User: What is the target, and where does the binder sit on it?

Expert: The target is GrpE from Erysipelotrichales, possibly just one domain of the protein. The site is a largely hydrophobic helical surface with a few charged side chains and an adjoining loop. The binder is a 66-residue minibinder that lays two helices against it. All structures and binding effects discussed here are computed, not measured.

User: The target sequence is: MQDEKKIVKEENAVPEEAQEEAVPKESEADTEVTQEESAEAEKKPRKEKKLFKKDRTAELEAKIAELEQALADQKNAYYKAYADTENLKKRLHAEAETTRKYRIQSFALELLPILDALERALAVPSEDENIQNYVKGFEMIHDQLVGILEKEGVKEIDALNKPFDHNYHQALMQEPVEGVESGIVVEVLQKGYMLKDRVLRAALVKVSE

The starting binder, our first incumbent, is: SDEDILMPPYYELLDLLERTDNPIIKRILRLVLSFVGMLIEAAARERRRRGGGGSRRARRRRRRRR

The two are predicted to dock like this:
């Protein structure tokens, strides 16, 4: 019943009997006085043996209880450390996912003014057929660049004919526009872009008054 | 004129080329600069064909060798 094992101290090896283990439950069990008389010579060996075993048993049971408490304390410390480690891993994984999700932000930001300049150049009309061939080639390059950016999650902000929204747009000028409500984007002066759900660059717009 | 439309983005791209450290961005910039520069030259040729110098450019004097 209270067979608490107190003799297991080995870290590498744990003998099976090292898990003996009992606890006495008789707080009033001081009654079992097997200390009958140490005076009885022939029965002394039995009585001493019985008394010696009882003292040894109580000492071992106290040791077992002490070791079980220490084991529980170590186990709790281990599970606390494990939980702390798992929480740290969770935070590190979340940070890594955020970094991966937005890894191209710096590169995309450097590309945007290049796209702006390319688009302005492509908009200039030319009657020279030799130039038109070059323009067509660079239109294809532009479309490929935009497509690559879209695959990475970089998309133009759809601002034209939408209500002005300071989260996505920056108003550069305002003009009254016939037939248009106040506060509507009537022209996109510079394209804005999103990276997934983050604004890379607000659209520069003209807003109706 | 078409040159006036193309020169601002051309100079913006030059400034970006000097500022960027990314070699991939530099290569893209050089490609786009070459394209815009060609368009500027073509616009200049077309303006001369139409007007024969109706628009004057300030021309830098060349230094002669010593």
């Amino acid at each position: 019943m209270q067979d608490e094992k107190k003799i297991v101290k080995e870290e590498n090896a744990v003998p099976e009997e090292a898990q003996e283990e009992a606890v006495p439950k008789e707080s009033e069990a001081d009654t079992e006085v097997t200390q009958e008389e140490s005076a009885e010579a022939e029965k002394k060996p039995r009585k001493e043996k019985k008394l010696f075993k009882k003292d040894r048993t109580a000492e071992l049971e106290a040791k077992i209880a002490e070791l079980e408490q220490a084991l529980a304390d170590q186990k709790n410390a281990y599970y606390k450390a494990y939980a702390d480690t798992e929480n740290l891993k969770k935070r590190l994984h979340a940070e890594a996912e955020t970094t991966r999700k937005y890894r191209i932000q710096s590169f995309a930001l450097e590309l945007l003014p290049i796209l702006d300049a390319l688009e302005r150049a492509l908009a200039v009309p030319s009657e020279d057929e030799n130039i038109q061939n070059y323009v067509k080639g660079f239109e294809m390059i532009h479309d490929q660049l935009v497509g690559i950016l879209e695959k990475e999650g970089v998309k133009e902000i759809d601002a034209l004919n939408k209500p002005f929204d300071h989260n996505y747009h920056q108003a550069l000028m305002q003009e009254p526009v016939e037939g248009v409500e106040s506060g509507i984007v009537v022209e996109v002066l510079q394209k804005g872009y999103m990276l997934k759900d983050r604004v890379l660059r607000a659209a520069l717009v003209k807003v109706s008054e | 004129s078409d040159e006036d439309i193309l020169m601002p983005p051309y100079y913006e791209l030059l400034d970006l080329l000097e500022r960027t450290d990314n070699p991939i961005i530099k290569r893209i910039l050089r490609l786009v600069l070459s394209f815009v520069g060609m368009l500027i030259e073509a616009a200049a040729r077309e303006r001369r064909r139409r007007g024969g110098g109706g628009s004057r450019r300030a021309r830098r004097r060349r230094r002669r060798r010593r």

The first trial is F35V. F35, in the binder's second helix, rests against the target's L118, L122, Y134, V135 and F138. Is the variant a predicted improvement?

Expert: No, it is a large step backward. The prediction no longer places the binder with confidence. Valine is hydrophobic too, but probably much too short to fill the space among those aliphatic and aromatic side chains.

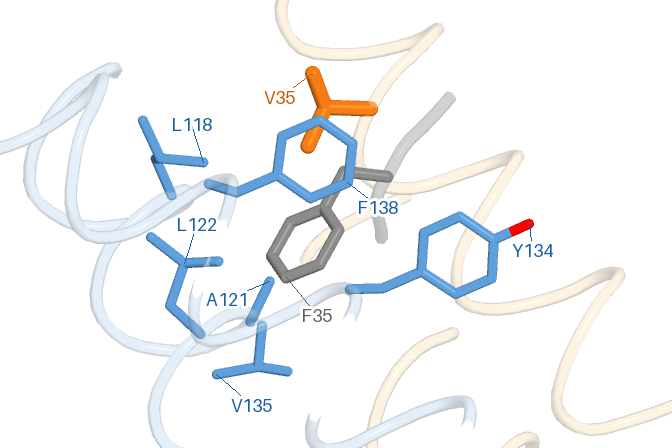
F35V beside target L118, A121, L122, Y134, V135 and F138, with the old side chain gray, the new one orange and target residues blue, as in all close-ups. Each close-up shows one of several predicted models, with close polar atoms joined by dashes; some don't hold up in repeat predictions, and the text doesn't count them.

User: Next is V36H. The neighboring binder residue, V36, only grazes the target's A121. Does predicted binding go down?

Expert: Yes, it goes down. H36 touches the target's A117 and A121 and hydrogen-bonds to the A117 backbone, while binder F35 also reaches A121. The added contacts don't explain the loss, though burying a polar ring against small nonpolar residues may cost more than it returns.

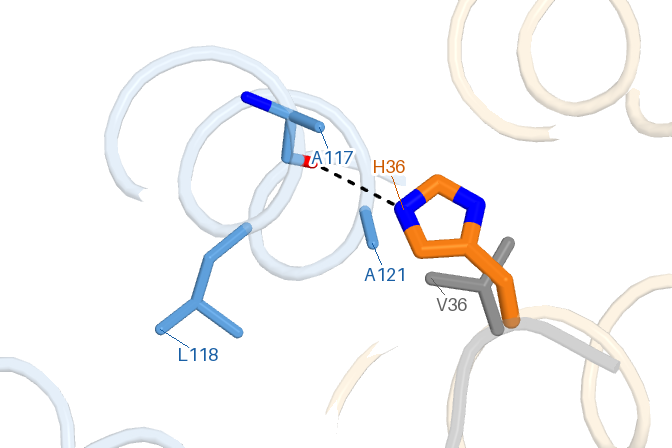
V36H with target A117, L118 and A121.

User: Take L13F/L39Y/R50V. L13, in the first helix, lies against target I114 and A117. In the second, L39 meets target A121 and R50 just brushes E127. Would this binder be expected to hold on more firmly?

Expert: No, far less firmly, and no reliable binding arrangement emerges. Two interface leucines become bulkier aromatics, so crowding is plausible, but none of the three mutations can be singled out.

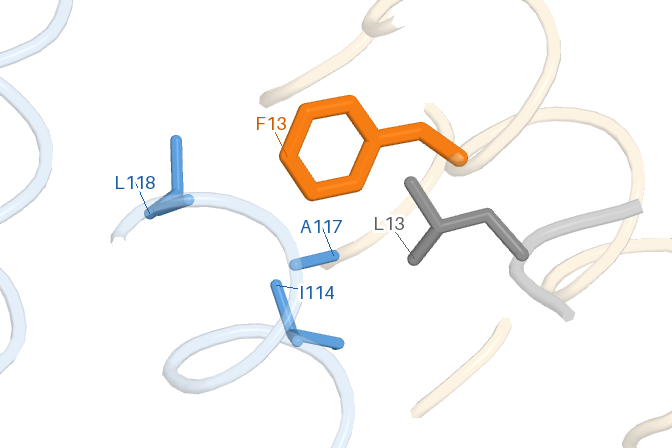
L13F with target I114, A117 and L118.

User: In M38K, the binder's second helix gives up a methionine that leans on target Y134. Is that predicted to improve on the incumbent?

Expert: No, it is a step backward. K38 keeps Y134 and also touches target I131. Both neighbors are largely hydrophobic, so they probably suit a neutral methionine better than a side chain ending in a charge.

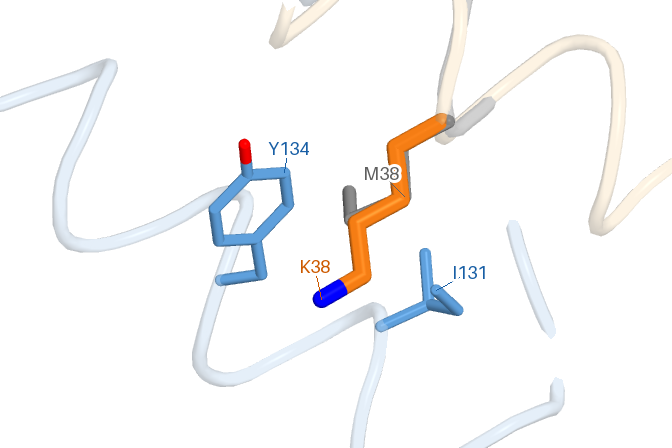
M38K with target I131 and Y134.

User: D2N changes the start of the first helix, where D2 touches V124 in the target's loop. Does it leave predicted binding unchanged?

Expert: No, binding goes up, and D2N is carried forward. N2 stays against V124 and adds a hydrogen bond to the backbone of target P125, although binder P9 loses touch with target R120. Asparagine can donate a hydrogen bond where aspartate ordinarily cannot, and shedding a negative charge near an acidic loop may also help.

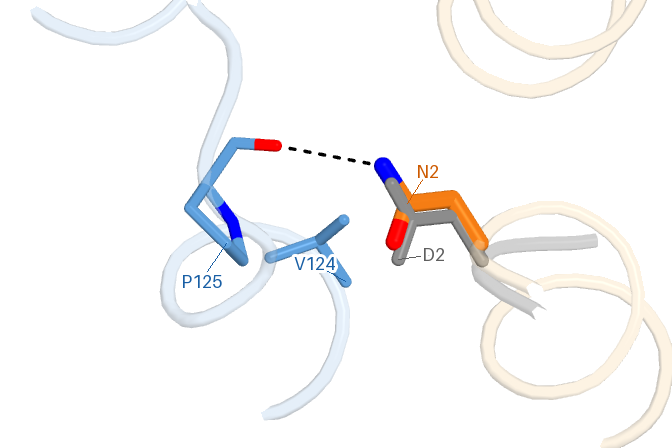
D2N with target V124 and P125.

User: I25, early in the second helix, nestles against target F107, E110 and L111. True or false: I25W would outperform the incumbent, now the D2N design, in predicted binding.

Expert: False, it would underperform by a wide margin. The modelled binder has no dependable position on the target. Tryptophan's broad double ring is probably too large for a spot that isoleucine already fills.

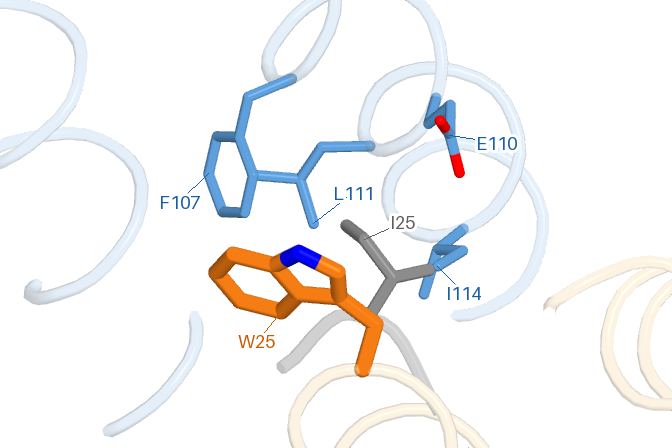
I25W, laid onto the earlier design's pose, with target F107, E110, L111 and I114.

User: One turn along that helix, L29 contacts target I114. Is L29F a predicted improvement over the incumbent?

Expert: No, it is a major setback, and again the complex cannot be modelled with confidence. The position stays hydrophobic, which suggests a problem of size or shape: a rigid ring may not fit where the helix passes I114.

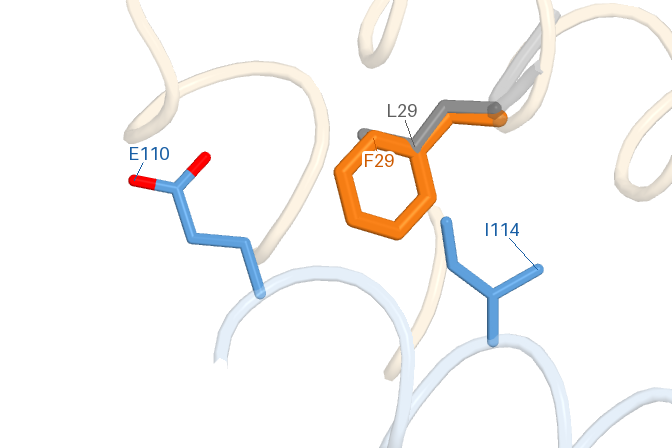
L29F with target E110 and I114.

User: E12, in the binder's first helix, forms a salt bridge with target R120. After E12I, does computed binding drop?

Expert: Yes, it drops. I12 makes no lasting contact with the target, though binder P9 regains R120. The likely cause is the lost charge pair, which a hydrophobic side chain cannot replace.

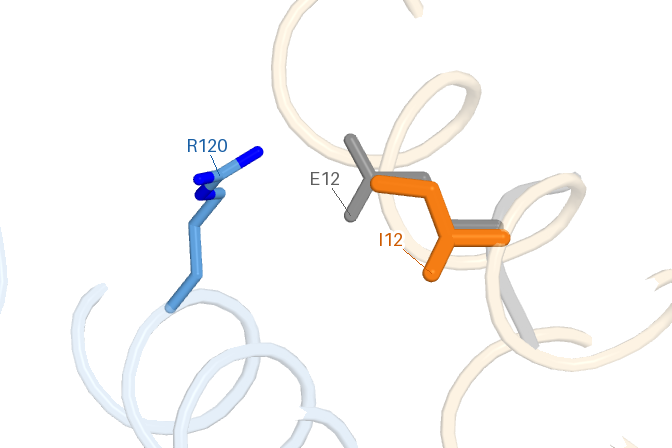
E12I with target R120.

User: I5, also in the first helix, sits against target V124. With I5K, would the modelled binder grip more firmly?

Expert: Yes, more firmly, so I5K joins D2N in the incumbent. K5 still touches V124, presumably through its hydrocarbon stem. Elsewhere, binder E46 now meets target E127 and hydrogen-bonds to its backbone, and V36 settles against target A121. Binder I25 and V32 lose target L111 and I114, respectively. A positive charge may suit the acidic loop, but no salt bridge from K5 appears, so the reason is uncertain.

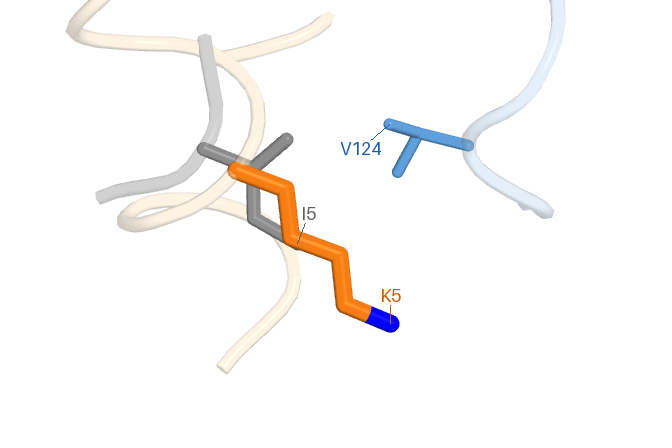
I5K with target V124.

User: The next trial is V32E. V32, in the second helix, currently rests on target L118. Is the variant predicted to be better than the incumbent?

Expert: No, it is much worse, with no trustworthy placement of the binder. Glutamate probably forces a charge into the hydrophobic middle of the interface, where it would lose its water without finding a partner.

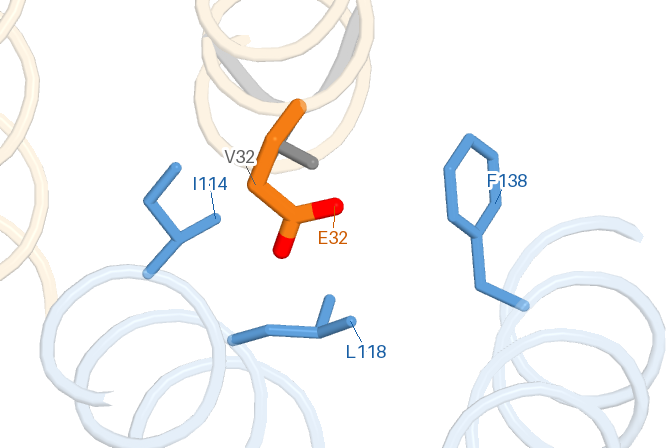
V32E, laid onto the earlier design's pose, with target I114, L118 and F138.

User: Now P9I/L29A/R64L. P9, in the first helix, touches target A117 and R120, L29 touches target I114, and R64, near the binder's C-terminus, has no persistent partner on the target. Does predicted binding stay the same?

Expert: No, it rises, and all three mutations enter the incumbent. I9 keeps A117 and R120 and adds A121, A29 still meets I114, and L64 stays out of contact. Binder I25 and V32 recover L111 and I114, and A42 reaches target D128. Meanwhile, binder L13 and I28 lose I114, and V36 loses A121.

Replacing proline may steady the first helix and add hydrophobic surface. Alanine may let the second helix settle differently, which would fit the idea that L29F crowds this spot. Because the mutations come together, none can take the credit alone.

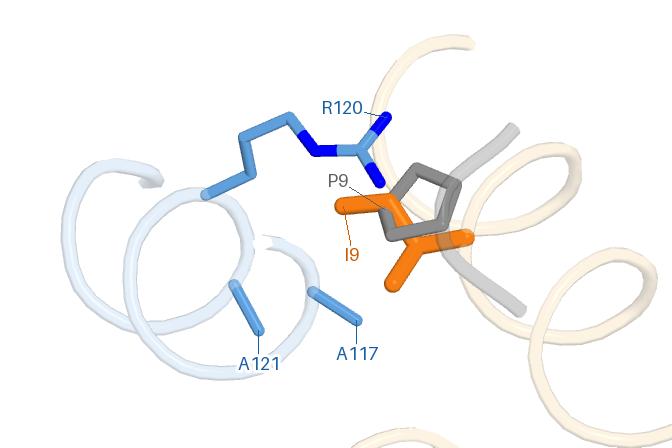
P9I with target A117, R120 and A121.

User: L31, in the second helix, lies against target F138. True or false: L31R would beat the incumbent in predicted binding.

Expert: False, the two would roughly tie, so the incumbent stays. R31 keeps the contact with F138. Its long stem can probably stand in for leucine while the charged tip stays in water.

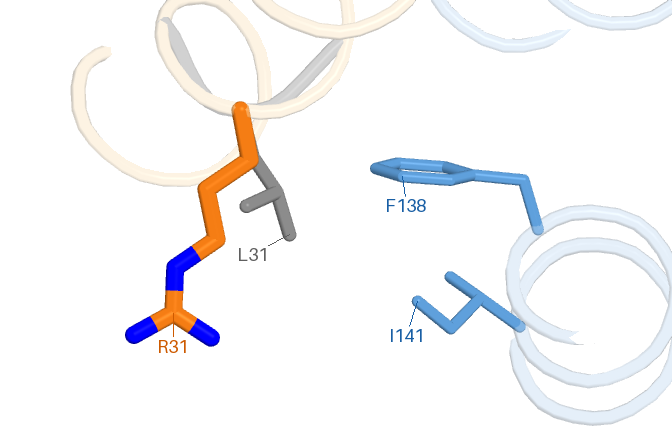
L31R with target F138 and I141.

User: R59 belongs to the binder's arginine-rich C-terminal stretch and does not consistently touch the target. Is R59S a predicted improvement?

Expert: No, it is on par and is not kept. S59 makes no stable contact either, and binder L13 regains target I114 without evident benefit. The position seems too remote to matter much.

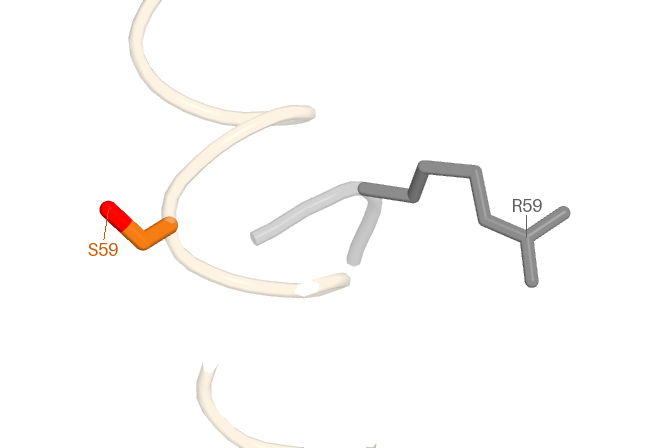
R59S, with the old binder laid onto the new pose and no target residue close enough to draw.

User: Nearby, binder R57 also lacks a regular partner on the target. Does R57A lower predicted binding?

Expert: No, it stays about level, and the incumbent stands. A57 is likewise clear of the target, so this arginine's charge apparently contributes little.

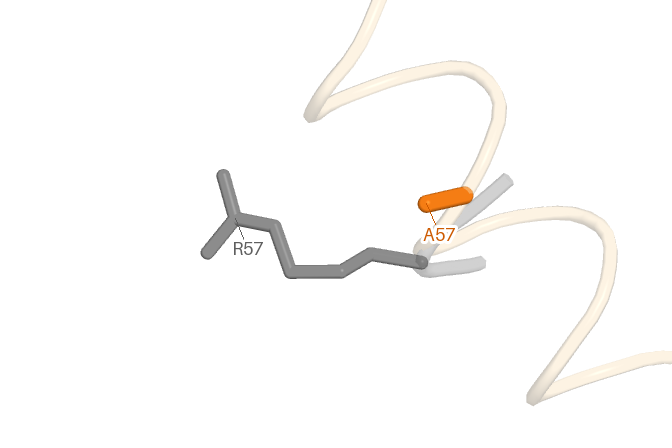
R57A, with no target residue close enough to draw.

User: Y10 is in the binder's first helix, with no sustained target contact. Would Y10F be expected to hold the target more firmly?

Expert: No, about as firmly as before, so it is not adopted. F10 does not engage the target either. The mutation removes only a hydroxyl, which seems to play no part in the interface.

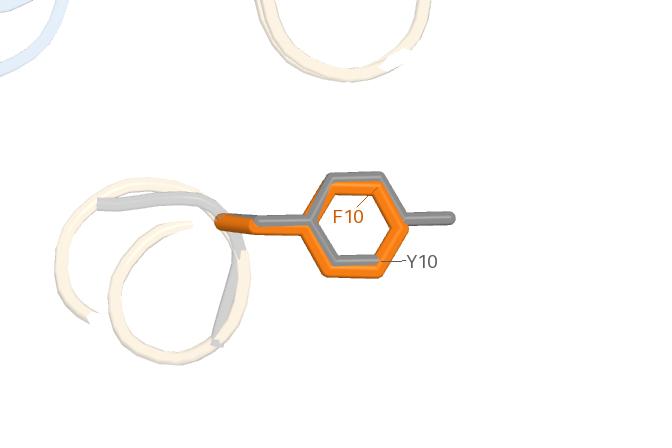
Y10F, with no target residue close enough to draw.

User: Which design comes out best overall?

Expert: It is D2N/I5K/P9I/L29A/R64L, which is predicted to bind far better than the start and has a confidently modelled interface.

Its sequence is: SNEDKLMPIYYELLDLLERTDNPIIKRIARLVLSFVGMLIEAAARERRRRGGGGSRRARRRRRLRR

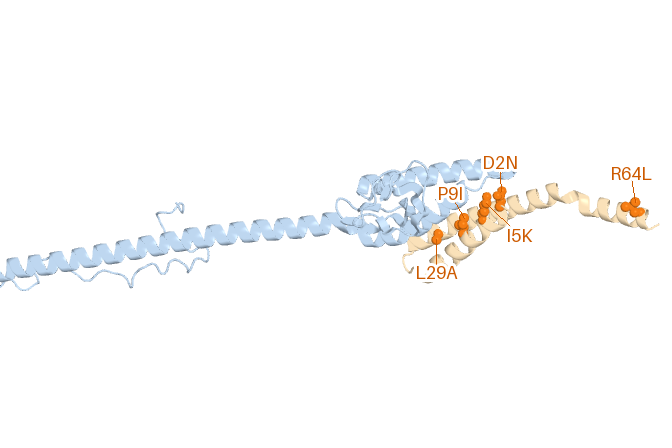
The whole final complex, with the target pale blue, the binder pale orange and side chains that differ from the start as orange spheres.

User: What does this target want from a binder?

Expert: The predictions favor a closely fitted hydrophobic core on the binder's second helix. That means a large aromatic at 35 for the target's L118, L122, Y134, V135 and F138, and compact nonpolar residues at 25 and 32 for the surface running from F107 to L118. Methionine is preferred to lysine at 38, and valine to histidine at 36. The best design also has isoleucine at 9 and alanine at 29, though their support comes only from a combined trial.

Around that core, the predictions favor polar residues: glutamate at 12 to pair with target R120, asparagine at 2 for the P125 backbone, and lysine at 5 beside V124. In the final model, binder T20 also hydrogen-bonds to target E110, R45 pairs with D128, and E46 hydrogen-bonds along S126 to D128, although none of these binder positions is tested.

The changes to avoid, by these predictions, are shrinking F35, putting bulky rings at 25 or 29, burying a charge at 32 and breaking the E12 salt bridge. Position 31 tolerates arginine, and the mutations tried at 10, 57 and 59, away from the interface, make little predicted difference.